# An antibody Fv against a VirD4-like protein: reading the interface

The target is a type IV secretory pathway VirD4 components-like protein from Mycobacteroides abscessus, possibly a single domain of it.

Target sequence: MTSETPDITAGITDLQSAFSVADTLLSNMTGHDRDDSSYWKAIATIPLAGLLYAVSPAGTGAGIAEARRIAGDREDTAGWLAAADTCNQPLLADALRKLIEYNPRQRASVQLIIQSALQ

The binder is an antibody Fv with this starting sequence: VH: EVQLVQSGAEVKKPGASVKVSCKASGYTSADDPTHWVRQAPGQGLEWIGGILPDRGVPYYRRKFQGRVTMTADTSTSTVYMELSSLRSEDTAVYYCARELHAVRYSGDLGFYWGQGTLVTVSS VL: DVQVTQSPSSLSASVGDRVTITCRSSQSLLIYNGYSTLSWYLHKPGKAPQLLIYDVSKRYSGVPDRFSGSGSGTDFTLTISSLQPEDFATYYCLQELEPKATFGQGTKVEIK

Computed backbone of the complex, before any changes:
Amino acid sequence: MTSETPDITAGITDLQSAFSVADTLLSNMTGHDRDDSSYWKAIATIPLAGLLYAVSPAGTGAGIAEARRIAGDREDTAGWLAAADTCNQPLLADALRKLIEYNPRQRASVQLIIQSALQ
Amino acid sequence: EVQLVQSGAEVKKPGASVKVSCKASGYTSADDPTHWVRQAPGQGLEWIGGILPDRGVPYYRRKFQGRVTMTADTSTSTVYMELSSLRSEDTAVYYCARELHAVRYSGDLGFYWGQGTLVTVSS
Amino acid sequence: DVQVTQSPSSLSASVGDRVTITCRSSQSLLIYNGYSTLSWYLHKPGKAPQLLIYDVSKRYSGVPDRFSGSGSGTDFTLTISSLQPEDFATYYCLQELEPKATFGQGTKVEIK
Repeated sequence: MTSETPDITAGITDLQSAFSVADTLLSNMTGHDRDDSSYWKAIATIPLAGLLYAVSPAGTGAGIAEARRIAGDREDTAGWLAAADTCNQPLLADALRKLIEYNPRQRASVQLIIQSALQ
Repeated sequence: EVQLVQSGAEVKKPGASVKVSCKASGYTSADDPTHWVRQAPGQGLEWIGGILPDRGVPYYRRKFQGRVTMTADTSTSTVYMELSSLRSEDTAVYYCARELHAVRYSGDLGFYWGQGTLVTVSS
Repeated sequence: DVQVTQSPSSLSASVGDRVTITCRSSQSLLIYNGYSTLSWYLHKPGKAPQLLIYDVSKRYSGVPDRFSGSGSGTDFTLTISSLQPEDFATYYCLQELEPKATFGQGTKVEIK
């Protein structure tokens, strides 16, 4: 991957664009069996969309690098809570808060898929 | 206390189908994955697949793809596994196992298993 | 699909012995390549499997501290530091590689 990849969050202005970017990222994941893509999308689409929305111009504007930073620290939930607080879309904010409430293994599963999708 | 109660033993002929149920009681979440595992006589444990009950999204071991269907009824906290085109080598004890979504303050994982369902396939 | 191989297939041991069981996966468990982990189960005839170790090295609630897990990459180990009479059983490793899982073939621990 080159450092010249455009910031994919720049086009996020609403719920639909957040879901579209999240779906694209999950569809393009490598290192996973493609016949499992419905599983990956089932567990990760909404929280990934929420994270992307929170760092997009509709949120903080910090961009995909901030999303990667938040996703990369599985033990620290502060970034995820801040993302939920930034997100003014109730569906997305609720998904981010629900992720924090999962048991550690289930939370790690969702977070690792999101981290993989953001690479 | 979480309990998983499975449907009773079944005897089937080759070519038939069997549907095993697994009902959860106690504090569980519809988000908790349910897995199915079997053990044939004299064999080890074999993972068949699992399902995300709230999304109705199953995922299967490739060996069983096309013969297994997993479904969920979240209103009754029950998941089902149906195995079709049965053969004698499908004779096994079938277990459901649920990854317990710990109440919000627990950091410990819990796996709860059903009592097992013997499925016998004989001509 | 992932293949998981346990070694040995069986062993004989006495109460008080140290027992080591290994599990090798055909694919590496990598934290950054999606969710994957390794667990150890104990299984006795007529009973459901019992979780011993999850996330490679974490003991499940109520599991005695004589059980420990270690390893990384493709190679993993369950150790029973001092075998007790209740520990004679078949042991399985289970690799989860998102979203699927695979059991090893099992290791039967028998009384000598």

Numbering is sequential along each chain rather than by an antibody scheme. The site spans two stretches of target loop and helix. One includes His32, the acidic Asp33, Asp35 and Asp36, and the aromatic Tyr39 and Trp40. The other runs from Lys98 to Leu112 and includes Tyr102, Asn103 and Arg105.

All structures and binding changes described here are computed predictions, unconfirmed by measurement. Each variant is made from the best design so far and compared with it.

## The CDR3 loops

With heavy-chain Val103 to Thr, the modelled complex seems about as tightly bound. Valine at this CDR-H3 position makes no lasting target contact, and the similarly sized threonine only grazes target Asn103. Its hydroxyl apparently finds little to do, and the starting design stays.

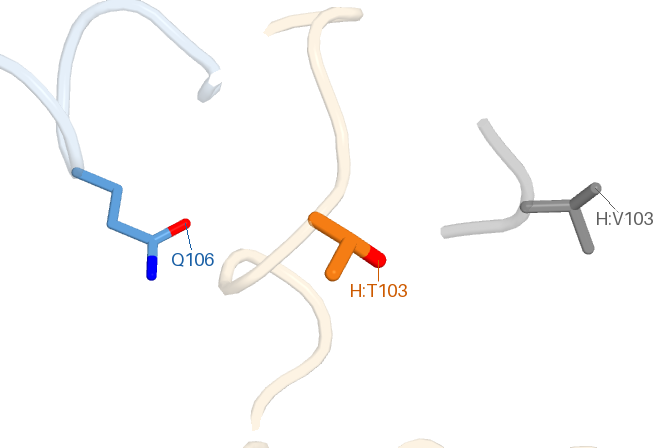
Heavy-chain Val103 to Thr near target Gln106, with the old side chain gray, the new one orange and the target's residues blue. These views use one predicted model apiece and draw its polar contacts as dashes; the description keeps to bonds found in a majority of the models.

Light-chain Pro99 to Met brings a decline in predicted affinity. In CDR-L3, proline rests against target Asp36 and Tyr39, whereas the methionine variant cannot be placed reliably. Proline's ring may hold the loop in a shape that a flexible side chain cannot maintain. Proline is kept.

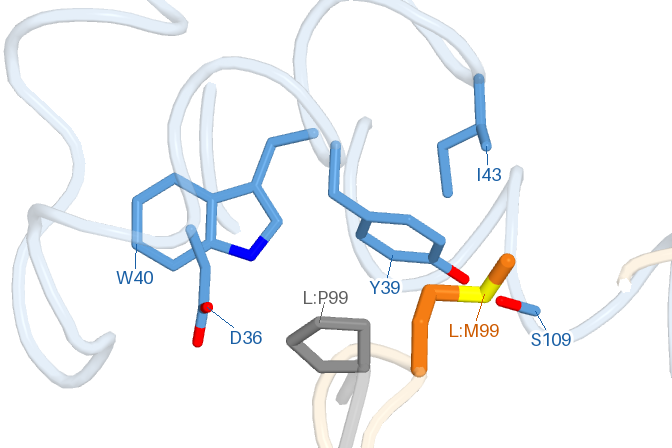
Light-chain Pro99 to Met, overlaid on the earlier pose, with target Asp36, Tyr39 and Trp40.

Our model suggests that heavy-chain Tyr105 to Ser together with light-chain Glu98 to Asp enhances recognition of the target. Neither residue at the CDR-H3 position has a steady target contact. In CDR-L3, aspartate preserves glutamate's hydrogen bonds to target Tyr39 and Ser109 and its packing against Tyr39. Elsewhere, heavy-chain framework Arg62 gains a salt bridge to target Asp35.

The shorter acid may make the same bonds with less flexibility to lose, but the effects of the replacements cannot be separated. Both are carried forward.

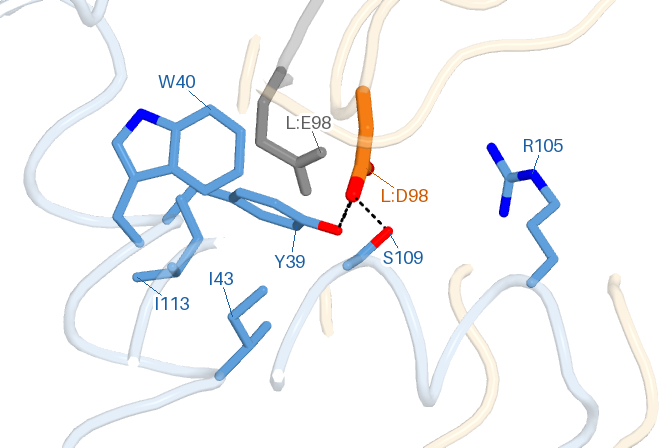
Light-chain Glu98 to Asp with target Tyr39, Trp40, Arg105 and Ser109.

## CDR-L1 and the heavy-chain loops

The computed verdict on light-chain Asn33 to Glu is greatly reduced binding. This CDR-L1 asparagine lies against target His32, and no dependable pose emerges with glutamate. A longer, negatively charged side chain may be unwelcome beside the target's aspartate-rich loop. The variant is dropped.

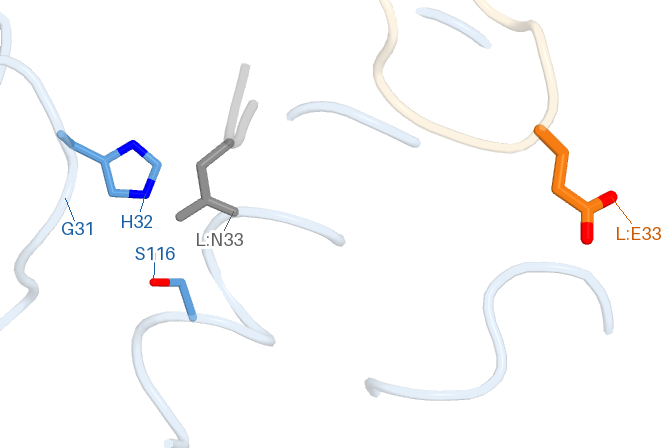
Light-chain Asn33 to Glu, overlaid on the earlier pose, with target Gly31, His32 and Ser116.

For heavy-chain Asp31 to Trp with heavy-chain Leu52 to Ile, the predicted outcome is a large loss of affinity. Beforehand, Asp31 in CDR-H1 forms a salt bridge with target Lys98, and Leu52 in CDR-H2 leans on target Tyr39. The new contacts are uncertain. Tryptophan cannot supply the charge, and isoleucine branches closer to the backbone, so either could be responsible. Neither is kept.

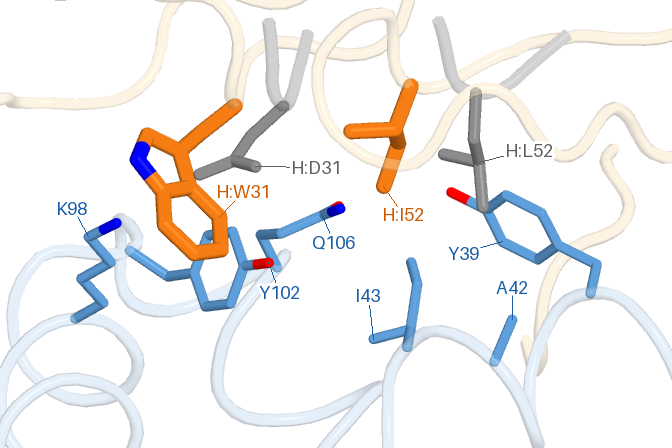
Heavy-chain Asp31 to Trp and Leu52 to Ile with target Tyr39, Lys98 and Tyr102.

The variant combining heavy-chain Leu52 to Asn and Leu109 to Gly is expected to bind less tightly than the best design so far. The leucines touch target Tyr39 and Arg105 respectively, the latter from CDR-H3, and the variant has no trustworthy pose. Both replacements remove nonpolar surface, which is a plausible cost, and glycine may also loosen its loop. Both leucines stay.

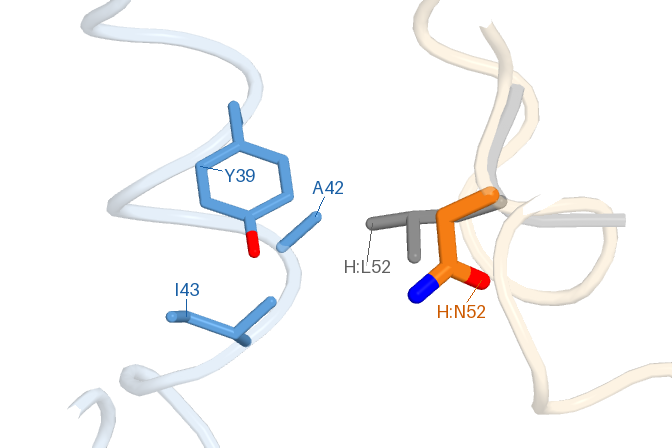
Heavy-chain Leu52 to Asn, overlaid on the earlier pose, with target Tyr39, Ala42 and Ile43.

With heavy-chain His101 to Trp, the modelled complex seems more tightly bound. This CDR-H3 histidine packs against target Tyr102 and Gln106 and hydrogen-bonds to Gln106. Tryptophan retains all of that, while its backbone now hydrogen-bonds with target Asn103. Heavy-chain Asp31 also gains a hydrogen bond to target Tyr102, as does the backbone of light-chain Asn33 to target His32.

The larger ring probably fills the space better and settles the loop where its backbone can pair with the target. The replacement is carried forward.

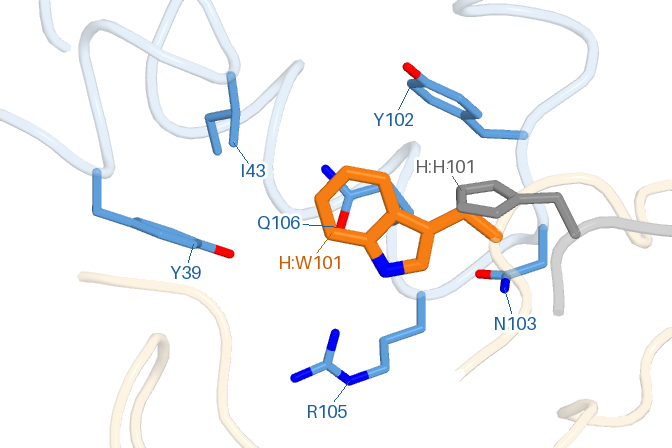
Heavy-chain His101 to Trp with target Ile43, Tyr102, Asn103 and Gln106.

Heavy-chain Ala102 to Glu with light-chain Asn33 to Glu brings a steep decline in predicted affinity. The CDR-H3 alanine has no persistent contact, while the asparagine's backbone bonds to target His32. Neither glutamate can be located with confidence. The light-chain replacement has already fared badly alone and could explain this result, leaving the heavy-chain replacement's effect unknown. Both are discarded.

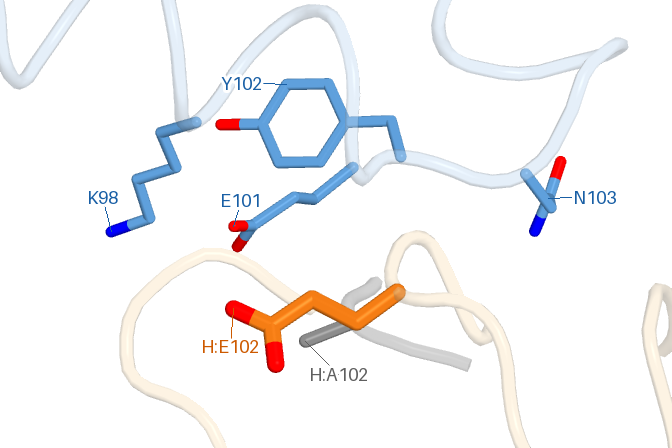
Heavy-chain Ala102 to Glu with target Lys98, Glu101, Tyr102 and Asn103.

## The target helices bearing Tyr39 and Arg105

Our model suggests that heavy-chain Arg55 to Phe with light-chain Asp98 to Asn hinders recognition of the target. In CDR-H2, phenylalanine still touches target Ala42 but lacks arginine's hydrogen bond to that residue's backbone. In CDR-L3, asparagine holds on to target Tyr39 but loses the hydrogen bond to Ser109 and the salt bridge that aspartate now makes with Arg105.

The pose also shifts, and some CDR-L1 contacts disappear. Each replacement gives up polar bonding, so both may contribute, and neither is retained.

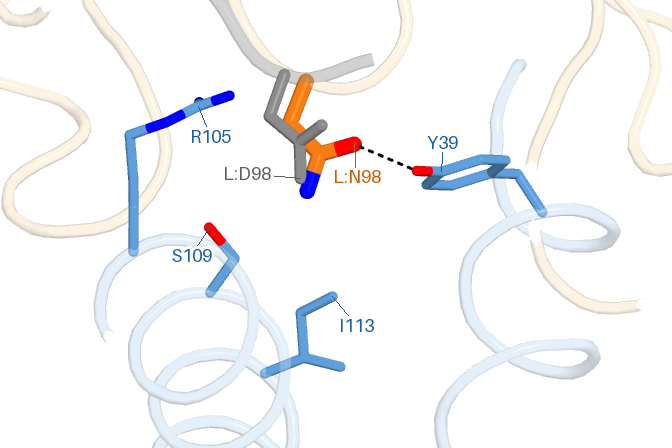
Light-chain Asp98 to Asn with target Tyr39, Arg105 and Ser109.

The computed verdict on light-chain Tyr35 to Phe is sharply reduced binding. This CDR-L1 tyrosine lies across target Arg105, Ala108 and Ser109, whereas phenylalanine meets Arg74 and Ala108. Despite some gains elsewhere, light-chain Asn33 and Asp98 lose their respective hydrogen bonds to target His32 and Tyr39.

Only a hydroxyl has been removed. It may help position the ring, but the contacts do not fully explain the effect: the tyrosine's hydrogen bond to target Arg105 in the starting design is already absent in the best design so far. Tyrosine stays.

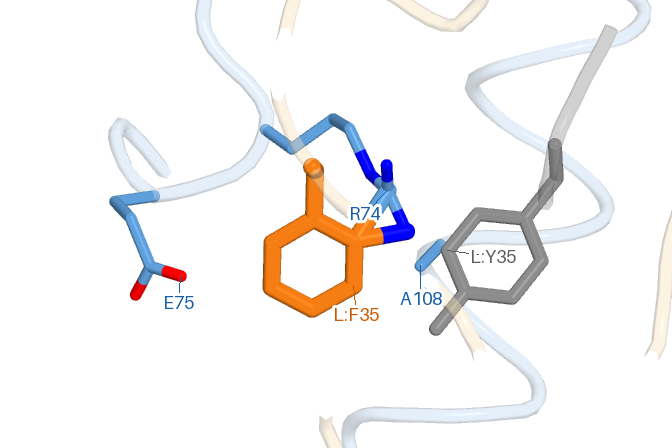
Light-chain Tyr35 to Phe, overlaid in the new pose, with target Arg74, Glu75 and Ala108.

## The edges of the site

For heavy-chain Val103 to Thr in the present background, the predicted outcome is essentially no change in affinity. This time valine brushes target Asn103 and threonine has no stable contact. Hydrogen bonds to target Asn103 and Gln106 are lost from CDR-H3 and gained by CDR-H1, perhaps balancing out. Valine remains.

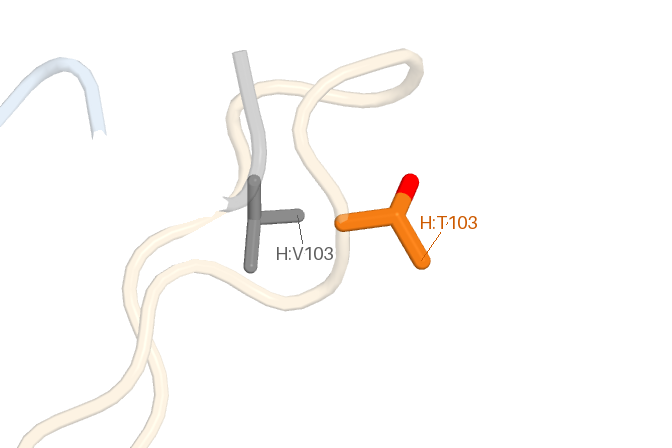
Heavy-chain Val103 to Thr, overlaid in the new pose, with no target residue close enough to draw.

The variant pairing heavy-chain Arg104 to Lys with light-chain Asn33 to Thr is expected to bind more tightly than the best design so far. In CDR-H3, lysine keeps arginine's positive charge and its packing against target Glu101. Threonine hydrogen-bonds to target His32, replacing the bond from asparagine's backbone, and heavy-chain Trp101 gains contact with target Ile43.

A small, neutral, polar residue may suit the target's His32 loop, though neither replacement is tested alone. Both are carried forward.

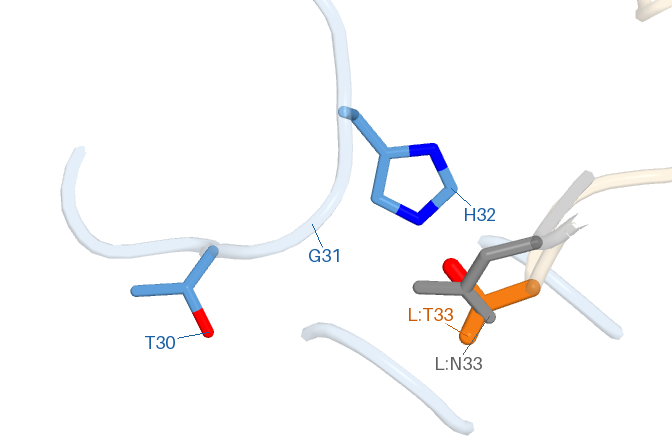
Light-chain Asn33 to Thr with target Thr30, Gly31 and His32.

## Around target Tyr39 and Trp40

With light-chain Thr33 to Arg and Asp98 to Ser, the modelled complex seems far more loosely bound. Arginine loses the hydrogen bond to target His32 and merely skims Thr30, Gly31, Ser116 and Gln119. Serine makes only glancing contacts where aspartate hydrogen-bonds to target Tyr39 and Ser109 and pairs with Arg105. Light-chain Tyr35 also loses touch with that arginine. One new side chain may be too long, and the other is uncharged and perhaps too short. Neither is kept.

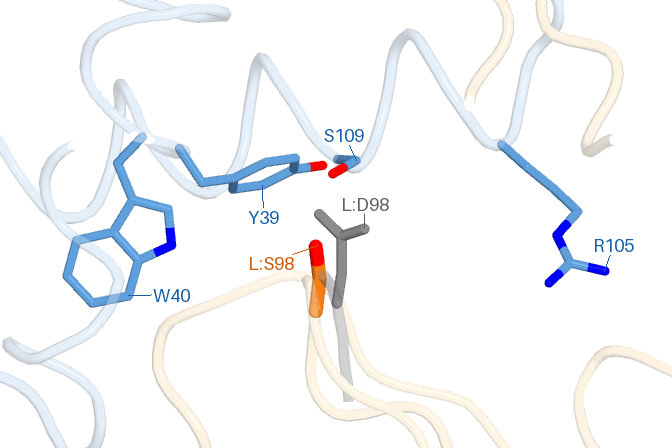
Light-chain Asp98 to Ser with target Tyr39, Trp40, Arg105 and Ser109.

Heavy-chain Leu52 to Glu brings a large decline in predicted affinity. Leucine's packing against target Tyr39 gives way to contact with Ile43 and a hydrogen bond to Gln106. The pose moves, giving CDR-H1 new contacts, but heavy-chain Arg55 leaves target Ala42 and heavy-chain Asp31 loses its bond to target Tyr102. New hydrogen bonds apparently cannot offset putting a charge at a nonpolar contact. Leucine stays.

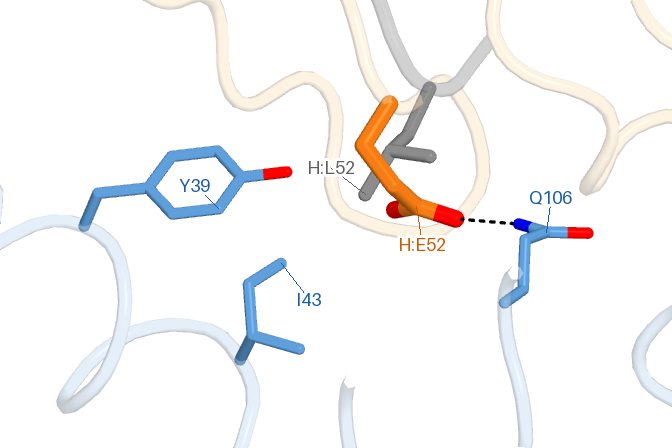
Heavy-chain Leu52 to Glu, overlaid in the new pose, with target Tyr39, Ile43 and Gln106.

Our model suggests that light-chain Tyr35 to Phe with Asp98 to Met severely hinders recognition of the target. In a shifted pose, phenylalanine keeps target Leu112 but trades Arg105, Ala108 and Ser109 for His32, Trp40 and Ile113. Methionine retains only the packing against target Trp40, without aspartate's polar bonds. Hydrogen bonds to target His32 and Gln106 also vanish. Because phenylalanine fares poorly alone, methionine's share is unclear. Both are dropped.

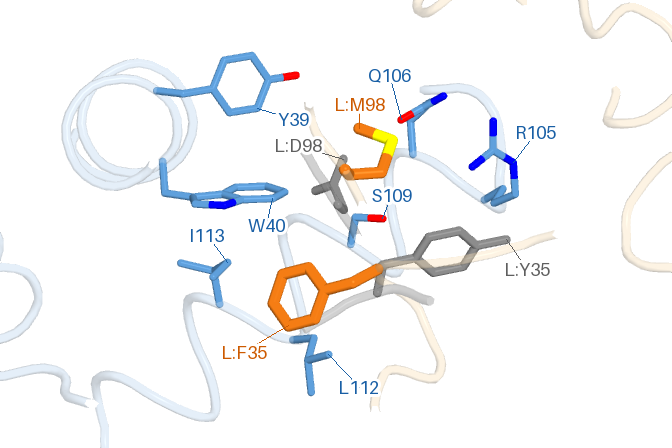
Light-chain Tyr35 to Phe and Asp98 to Met with target Tyr39, Trp40, Arg105 and Leu112.

## The whole interface

The best design overall carries heavy-chain His101 to Trp, Arg104 to Lys and Tyr105 to Ser, with light-chain Asn33 to Thr and Glu98 to Asp. It is predicted to bind far better than the start, and its interface is modelled with confidence.

Final sequence: VH: EVQLVQSGAEVKKPGASVKVSCKASGYTSADDPTHWVRQAPGQGLEWIGGILPDRGVPYYRRKFQGRVTMTADTSTSTVYMELSSLRSEDTAVYYCARELWAVKSSGDLGFYWGQGTLVTVSS VL: DVQVTQSPSSLSASVGDRVTITCRSSQSLLIYTGYSTLSWYLHKPGKAPQLLIYDVSKRYSGVPDRFSGSGSGTDFTLTISSLQPEDFATYYCLQELDPKATFGQGTKVEIK

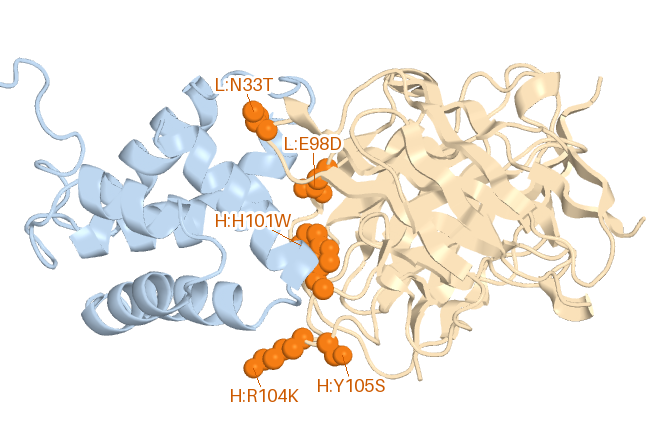
The final complex, with the target pale blue, the binder pale orange and side chains that differ from the start as orange spheres.

On the heavy chain, the predictions favor a large aromatic at position 101, against target Ile43, Tyr102 and Gln106. Tryptophan there is the only gain traced to a single replacement. They also favor nonpolar Leu52 against target Tyr39. Paired variants give more tentative support to acidic Asp31 facing target Lys98, hydrogen-bonding Arg55 at target Ala42, and Lys104 beside target Glu101. Position 103 accepts valine or threonine.

On the light chain, they favor Tyr35 with its hydroxyl and a rigid Pro99. With less certainty, they favor a small, neutral, polar residue at position 33 beside target His32, and a short acid at position 98 linking target Tyr39, Arg105 and Ser109.

The clearest replacements to avoid are glutamate at heavy-chain 52 or light-chain 33, phenylalanine at light-chain 35 and methionine at light-chain 99. Every variant that removes the acid at light-chain 98 also loses predicted affinity, though always alongside another replacement.